Q: The target is a bacterial phage tail collar domain-containing protein: MDGVYLGAVFLWAPSFAPRGYTFCNGQLLSIAQNDALFSLIGTTFGGDGQTTFALPNLIGRTPLGAGQGPGLSNYALGQTGGTETITLTGNNLAHHTHTVTAELQGAIPVATTDATESEPANNVVLGNGNFVQTNAPGSPTRPANLFVAKQDPEATLPVQMNGQVAVGSSGMNVPVQIMQPFAVLQYITPLYGIYPPRG

The starting design is a 76-residue minibinder: SEILPEEELELRLEGFLDNKRDARRDIRRLRRQIKAAGGNDPDLLKKLERNKRRKKRNMELYNKLKRKRKRQRAQQ

A model of the two together, with the target as the first chain:
Amino acid sequence: MDGVYLGAVFLWAPSFAPRGYTFCNGQLLSIAQNDALFSLIGTTFGGDGQTTFALPNLIGRTPLGAGQGPGLSNYALGQTGGTETITLTGNNLAHHTHTVTAELQGAIPVATTDATESEPANNVVLGNGNFVQTNAPGSPTRPANLFVAKQDPEATLPVQMNGQVAVGSSGMNVPVQIMQPFAVLQYITPLYGIYPPRG
Amino acid sequence: SEILPEEELELRLEGFLDNKRDARRDIRRLRRQIKAAGGNDPDLLKKLERNKRRKKRNMELYNKLKRKRKRQRAQQ
């Protein structure tokens, strides 16, 4: 590990950190024991700047070049950002509507002729009601005629229908994964090495 | 106490001085920005204080390492 610059960060495939290196896990380091590295990175990645400073935290993160590329946003060293998911809500969707068409009609078919039947059946409709009056005491009751033989209706009785139409909800507001395909490696940095001269 | 090669000591000393000079330049820039903003921008004042600490800390590291170099040279 001789000849490596302090401040370098390396990709590393093994599960252990080699001697003289540590993982970039955002951990705090003692300034007293790491004063050269502290002078290079300061508190850019955290720490109190009095007794401790932090390494970059690259767990679950992709490094991004600092500065502003043409047509891109400006990114400061030590900045973190991004999310692994996004939840789409009504505010995140393009404006849209749902068309609901309902044709509701209620009608009771009736005939305008005098009723001839006193009992409901599949072959009758309502007709013009009548009855035969008898006034003799003890006479049996007689049903009123209310129905005619089934025929083409000459009229309808409108039925008033009230109600609400509920449109069911769409979508479930669940997180959508936005991570690209990736392969996980480690990031390591040397704890001692050559102090880099400036160019 | 770790023994460092003389070349490494000189690189570190130069680095601390460079960092101090950078902090001084940033302090001057931030003071101009604070004046232009009317003197009360809390974000600029916070950045100014951070850079004053950066300057001071690099001077402390420089002086500490300079004493270490003196001790190492005395052991040679």
């Amino acid at each position: 590990m001789d000849g490596v610059y302090l401040g370098a960060v390396f990709l590393w495939a093994p599960s252990f950190a080699p001697r003289g290196y540590t993982f970039c896990n955002g951990q705090l380091l003692s300034i007293a024991q790491n004063d050269a590295l502290f002078s290079l990175i300061g508190t850019t990645f955290g720490g109190d700047g009095q007794t401790t400073f932090a390494l970059p935290n690259l767990i679950g993160r992709t490094p991004l070049g600092a500065g502003q590329g043409p047509g891109l946003s400006n990114y400061a060293l030590g900045q973190t950002g991004g999310t692994e998911t996004i939840t789409l809500t009504g505010n995140n969707l393009a404006h849209h509507t749902h068309t609901v068409t309902a044709e509701l009609q209620g009608a009771i078919p009736v005939a305008t002729t005098d009723a001839t039947e006193s009992e409901p059946a599949n072959n009758v409709v309502l007709g013009n009601g009548n009855f035969v009056q008898t006034n003799a005491p003890g006479s049996p009751t007689r049903p009123a005629n209310l129905f005619v033989a089934k025929q083409d209706p000459e009229a309808t009785l409108p039925v008033q229908m009230n109600g609400q139409v509920a449109v069911g909800s769409s979508g479930m507001n669940v997180p959508v994964q936005i991570m690209q395909p990736f392969a996980v490696l480690q990031y390591i940095t040397p704890l001692y090495g050559i102090y880099p001269p400036r160019g | 106490s770790e023994i460092l090669p003389e070349e490494e000591l000189e690189l570190r000393l130069e680095g601390f001085l460079d960092n101090k000079r950078d902090a001084r330049r940033d302090i001057r820039r931030l003071r101009r920005q604070i004046k232009a903003a009317g003197g009360n921008d809390p974000d600029l004042l916070k950045k100014l204080e951070r850079n004053k600490r950066r300057k001071k800390r690099n001077m402390e590291l420089y002086n500490k390492l300079k004493r270490k170099r003196k001790r190492q040279r005395a052991q040679q």

How does it sit on the target?

A: The prediction finds no reliable placement for this helical binder. Every structure and outcome here is computed, and none is measured in an assay. Each mutant is made from, and compared with, the best design so far, called the reference.

Q: Asn19, in the binder's first helix, has no dependable contacts to describe. What happens to affinity when N19S is introduced?

A: Predicted affinity rises sharply, and this mutant becomes the reference. Ser19 rests against the target's Ser39 and hydrogen-bonds to its backbone. A short polar side chain probably lets the helix come close while anchoring it there.

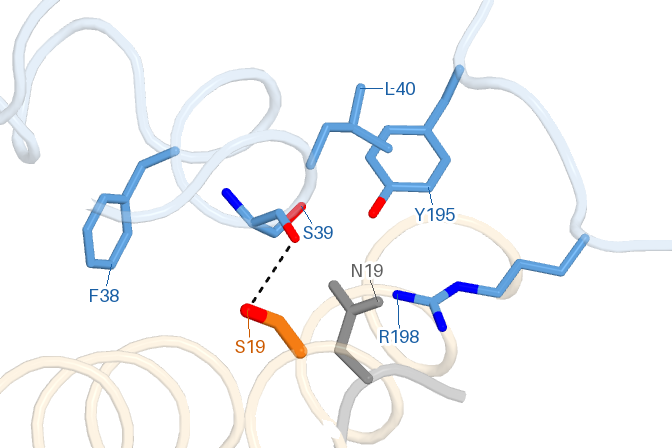
N19S near the target's Ser39, Tyr195 and Arg198, with the old side chain gray, the new one orange and target residues blue. The close-ups each come from a single predicted structure, whose polar contacts are dashed; some don't hold up in repeat predictions, and the text doesn't count them.

Q: Arg53, in the binder's second helix, lies against Gly49 in a target loop. Suppose R53K were present. Would this be a poorer binder?

A: No, a better one by prediction, so R53K is kept. Lys53 meets the target's Gln50, and the binder's Arg50 gains contact with the target's Thr43. Lysine preserves the positive charge with a slimmer tip, which may fit this loop more easily.

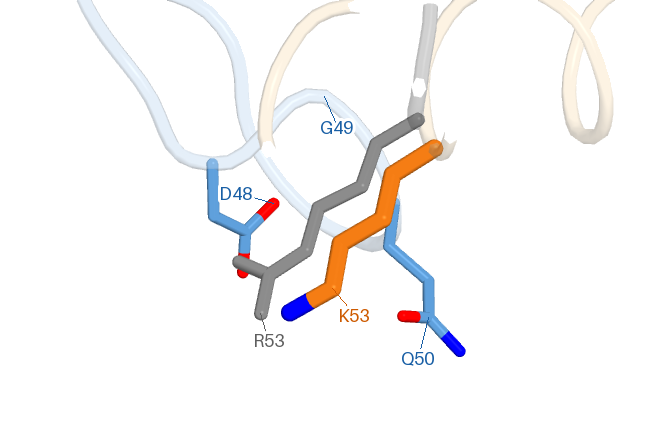
R53K beside the target's Asp48, Gly49 and Gln50.

Q: In the binder's first helix, Gly15 grazes the target's Ser39 and Tyr195, while Arg25 has no lasting contact. Is binding gained or reduced with G15A and R25K together?

A: Greatly reduced, the model predicts, and neither is kept. The binder no longer has a reliable placement. Alanine's methyl group may crowd a close approach to the target, but this pair cannot separate the two mutations.

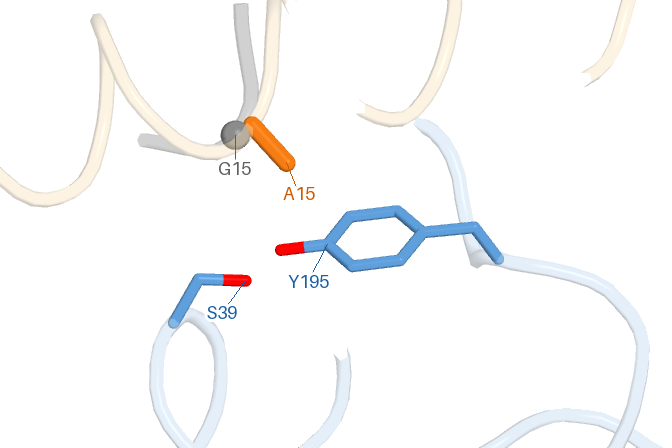
G15A with the target's Ser39 and Tyr195.

Q: The binder's Phe16 leans on Asp35 and Ser39 in a target helix. Does the F16V mutant hold on more tightly?

A: Seemingly not; its predicted grip loosens greatly. Val16 only brushes the target's Ser39 and Tyr195. The binder's Ser19, Arg50 and Arg57 lose packing, although Ser19 gains a hydrogen bond to the target's Arg198 and the binder's Lys64 pairs with the target's Asp35. Valine is probably too short to replace the ring's broad surface.

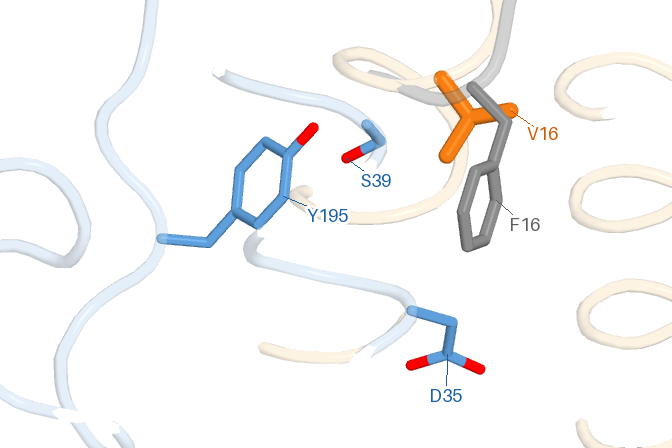
F16V with the target's Asp35, Ser39 and Tyr195.

Q: The binder's Gly15 skims the target's Ser39 and Tyr195, and its Ser19 hydrogen-bonds to the Ser39 backbone. True or false: a mutant with G15A and S19R binds less tightly than the reference.

A: True, it is predicted to bind far less tightly. Ala15 presses on the target's Ser39, while Arg19 retains the hydrogen bond and reaches the target's Gly42. The binder shifts, gaining contacts near its N-terminus with the target's Tyr195 and Asp35, but its Asp22 loses a salt bridge to the target's Arg198, and its Phe16 and Asp18 lose packing. Added bulk at either position could be responsible.

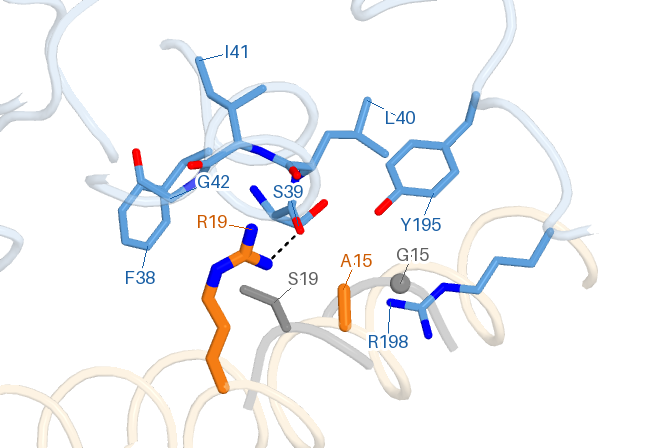
S19R and G15A near the target's Ser39, Gly42, Tyr195 and Arg198.

Q: Back at the binder's Phe16, against the target's Asp35 and Ser39, what happens to affinity with F16W?

A: Predicted affinity falls steeply. Trp16 keeps both contacts and adds the target's Phe38, but the binder's Leu61 loses touch with the target's Asp35. The larger ring may displace the second helix. With valine also faring badly, the site seems to suit phenylalanine's size and shape.

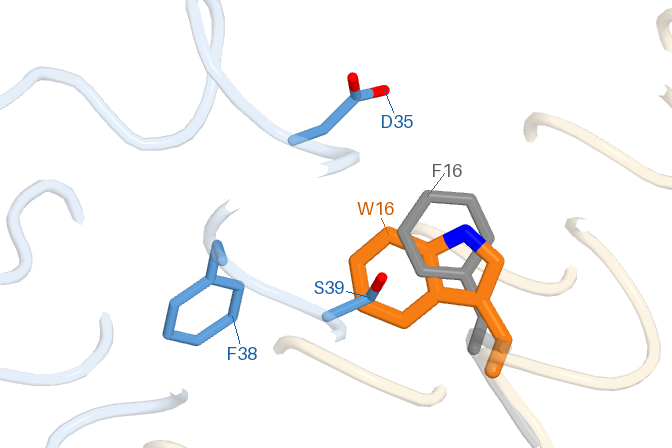
F16W against the target's Asp35, Phe38 and Ser39.

Q: The binder's Glu8 just reaches the target's Gly193, and its Arg50 rests on the target's Thr43. Suppose E8Q and R50K were present. Would binding be poorer?

A: Yes, poorer in the prediction, so both are dropped. Gln8 meets the target's Ile194 and Tyr195, hydrogen-bonding to the latter's backbone, and Lys50 stays on Thr43. The binder's Leu11 and Leu61 gain contacts, while its Ser19 loses packing against the target's Ser39. That loss may matter, but neither mutation can be singled out.

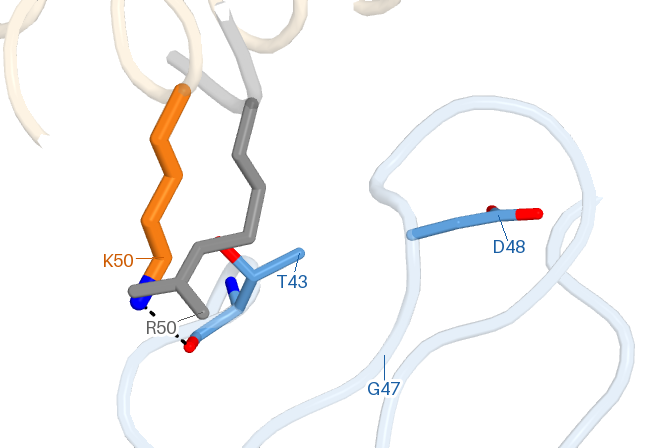
R50K beside the target's Thr43, Gly47 and Asp48.

Q: Asp18, in the binder's first helix, lies against the target's Arg198 and forms a salt bridge with it. Is binding gained or reduced with D18L?

A: Reduced, according to the model. Leu18 still touches Arg198, but has no charge to pair with it. Nonpolar contact apparently cannot make up for the salt bridge.

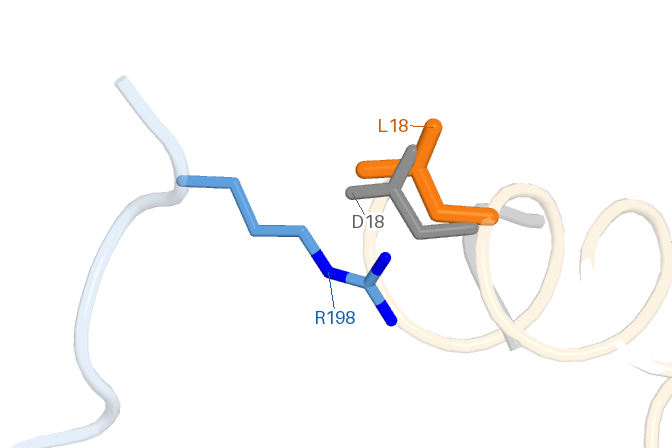
D18L next to the target's Arg198.

Q: D18M replaces that same salt-bridging aspartate with a longer, flexible side chain. Does this mutant hold on more tightly?

A: Seemingly not; its computed grip loosens. Met18 also touches the target's Arg198 without a salt bridge. Similar results from differently shaped neutral residues point to the missing negative charge.

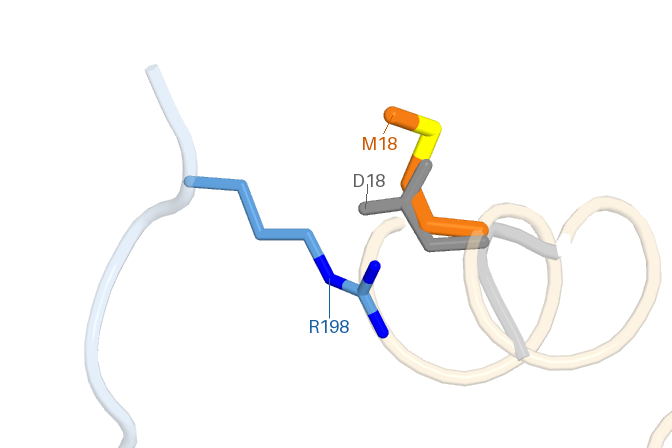
D18M next to the target's Arg198.

Q: The binder's Ser19 sits on the target's Ser39 and bonds to its backbone. True or false: the S19T mutant binds less tightly than the reference.

A: True, and the predicted drop is large. Thr19 hydrogen-bonds to the target's Arg198 instead, and the binder's Asp18 loses its salt bridge there. The binder's Gly15 and Phe16 gain contacts, but its Arg50 and Arg57 lose some. Threonine keeps the hydroxyl, so its extra methyl probably spoils a tight fit, consistent with asparagine and the arginine-bearing mutant also faring poorly.

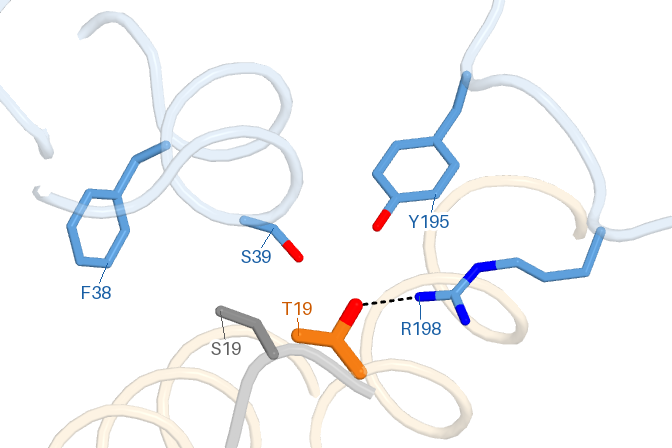
S19T among the target's Phe38, Ser39, Tyr195 and Arg198.

Q: The binder's Gly15 makes only glancing contact with the target's Ser39 and Tyr195. What happens to affinity with G15I alone?

A: Predicted affinity falls sharply, and no dependable placement remains. Both mutants carrying Ala15 also fared badly, though with other mutations present. Glycine is usually a poor helix former, but here its lack of a side chain seems to leave room for the target.

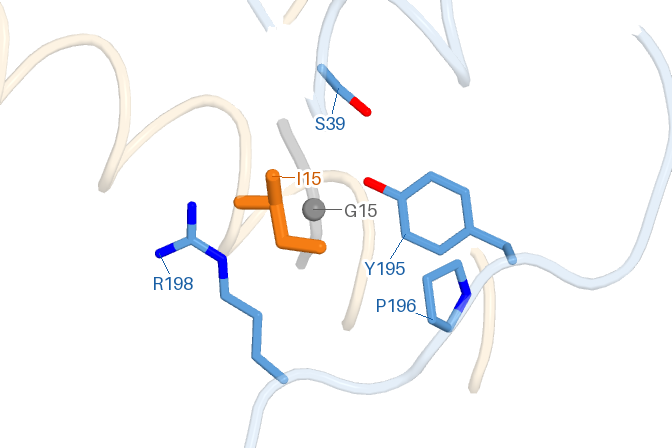
G15I near the target's Ser39, Tyr195, Pro196 and Arg198.

Q: Asn58, in the binder's second helix, lightly touches the target's Phe38 and Ser39. Suppose N58V were present. Would this be a poorer binder?

A: No, the model expects a better one, and N58V joins the reference. Val58 touches the same residues just as lightly, while the binder's Phe16 gains contacts with the target's Ala36 and Tyr195. A nonpolar residue may suit the neighborhood of Phe38 and help Phe16 settle, though its own contacts do not explain the gain.

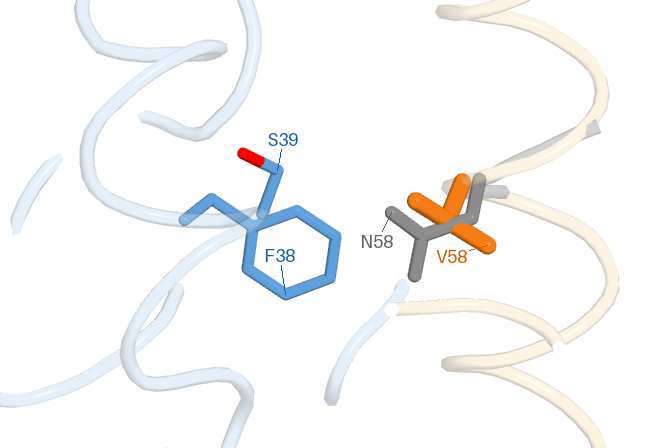
N58V beside the target's Phe38 and Ser39.

Q: Asn51, on the same binder helix, grazes the target's Thr43. Is binding gained or reduced with N51S?

A: Strongly reduced, by prediction. Ser51 makes no lasting contact, and the binder's Arg50 and Arg54 lose packing against the target's Thr43 and Phe38, respectively, although its Leu11 and Leu61 gain contacts. Asparagine may help position this stretch of helix; its faint contact alone hardly explains so large an effect.

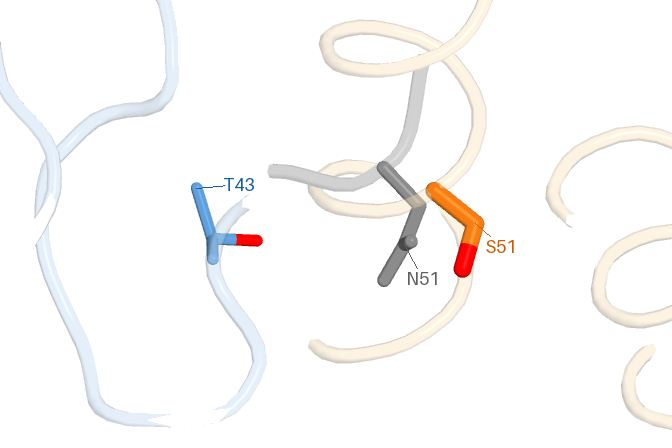
N51S near the target's Thr43.

Q: The binder's Leu11 rests on the target's Pro197, and its Arg50 on the target's Thr43. Does a mutant with L11I and R50A hold on more tightly?

A: Seemingly yes; predicted binding improves, and both are carried forward. Ile11 lies against the target's Tyr195 as well as Pro197, while Ala50 skims the target's Thr43, Gly47, Asp48 and Gly49. Isoleucine may fit those rings better, or alanine may ease crowding at the loop; the pair leaves the credit unresolved.

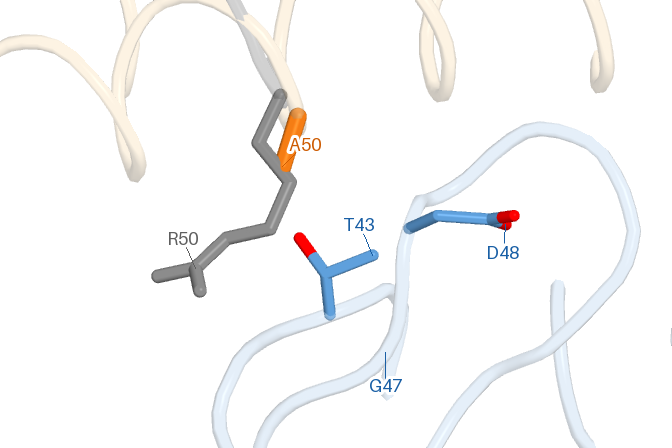
R50A beside the target's Thr43, Gly47 and Asp48.

Q: The binder's Asp18 pairs with the target's Arg198, while its Lys47 has no persistent contact. True or false: a mutant with D18E and K47Q binds less tightly than the reference.

A: False; predicted binding is roughly equal, and the reference stays. Glu18 preserves the packing and salt bridge with Arg198, and Gln47 remains off the interface. This fits the idea that charge matters more than length at position 18.

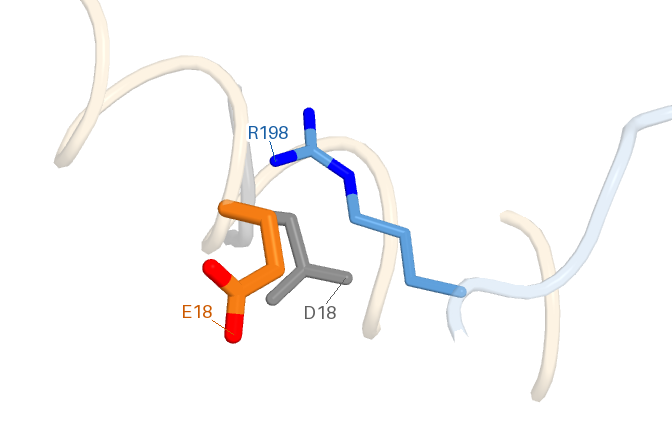
D18E next to the target's Arg198.

Q: Which design is best overall?

A: The one with L11I, N19S, R50A, R53K and N58V, which has a confidently modelled interface and is predicted to bind far better than the start: SEILPEEELEIRLEGFLDSKRDARRDIRRLRRQIKAAGGNDPDLLKKLEANKKRKKRVMELYNKLKRKRKRQRAQQ

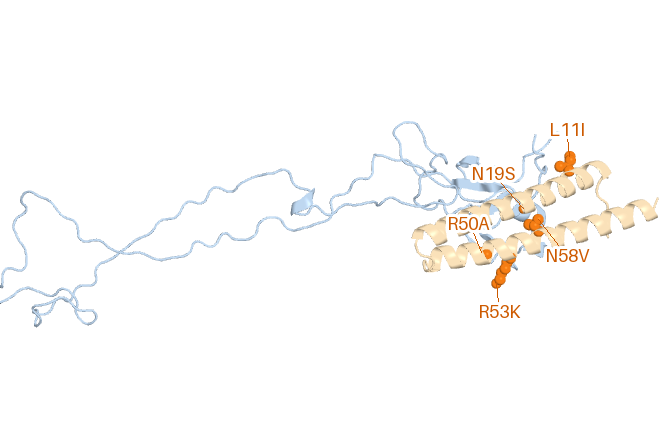
The whole final complex, with the target pale blue, the binder pale orange and side chains that differ from the start as orange spheres.

Q: What does this target want from a binder?

A: The predictions favor a close fit around the target's Ser39. On the binder's first helix, that means glycine at 15, phenylalanine at 16 against the target's Ala36, Ser39 and Tyr195, and serine at 19 to bond with the Ser39 backbone. An acidic residue at 18 pairs with the target's Arg198, as does the binder's Asp22. The binder's Ile11 and Arg12 cover the target's Tyr195, with Ile11 also reaching Pro197.

On the second helix, Arg54, Arg57, Val58 and Leu61 gather around the target's Phe38, and Arg57 hydrogen-bonds to the backbone of the target's Gln50, though of these only position 58 was varied. The predictions favor valine there, lysine at 53 against the target's Gly49 and Gln50, and retaining asparagine at 51. Alanine at 50 is supported only together with Ile11.

They disfavor added bulk at binder positions 15 and 19, valine or tryptophan at 16, nonpolar replacements at 18 and serine at 51. New contacts alone are a poor guide, since several mutants gain them while predicted binding weakens.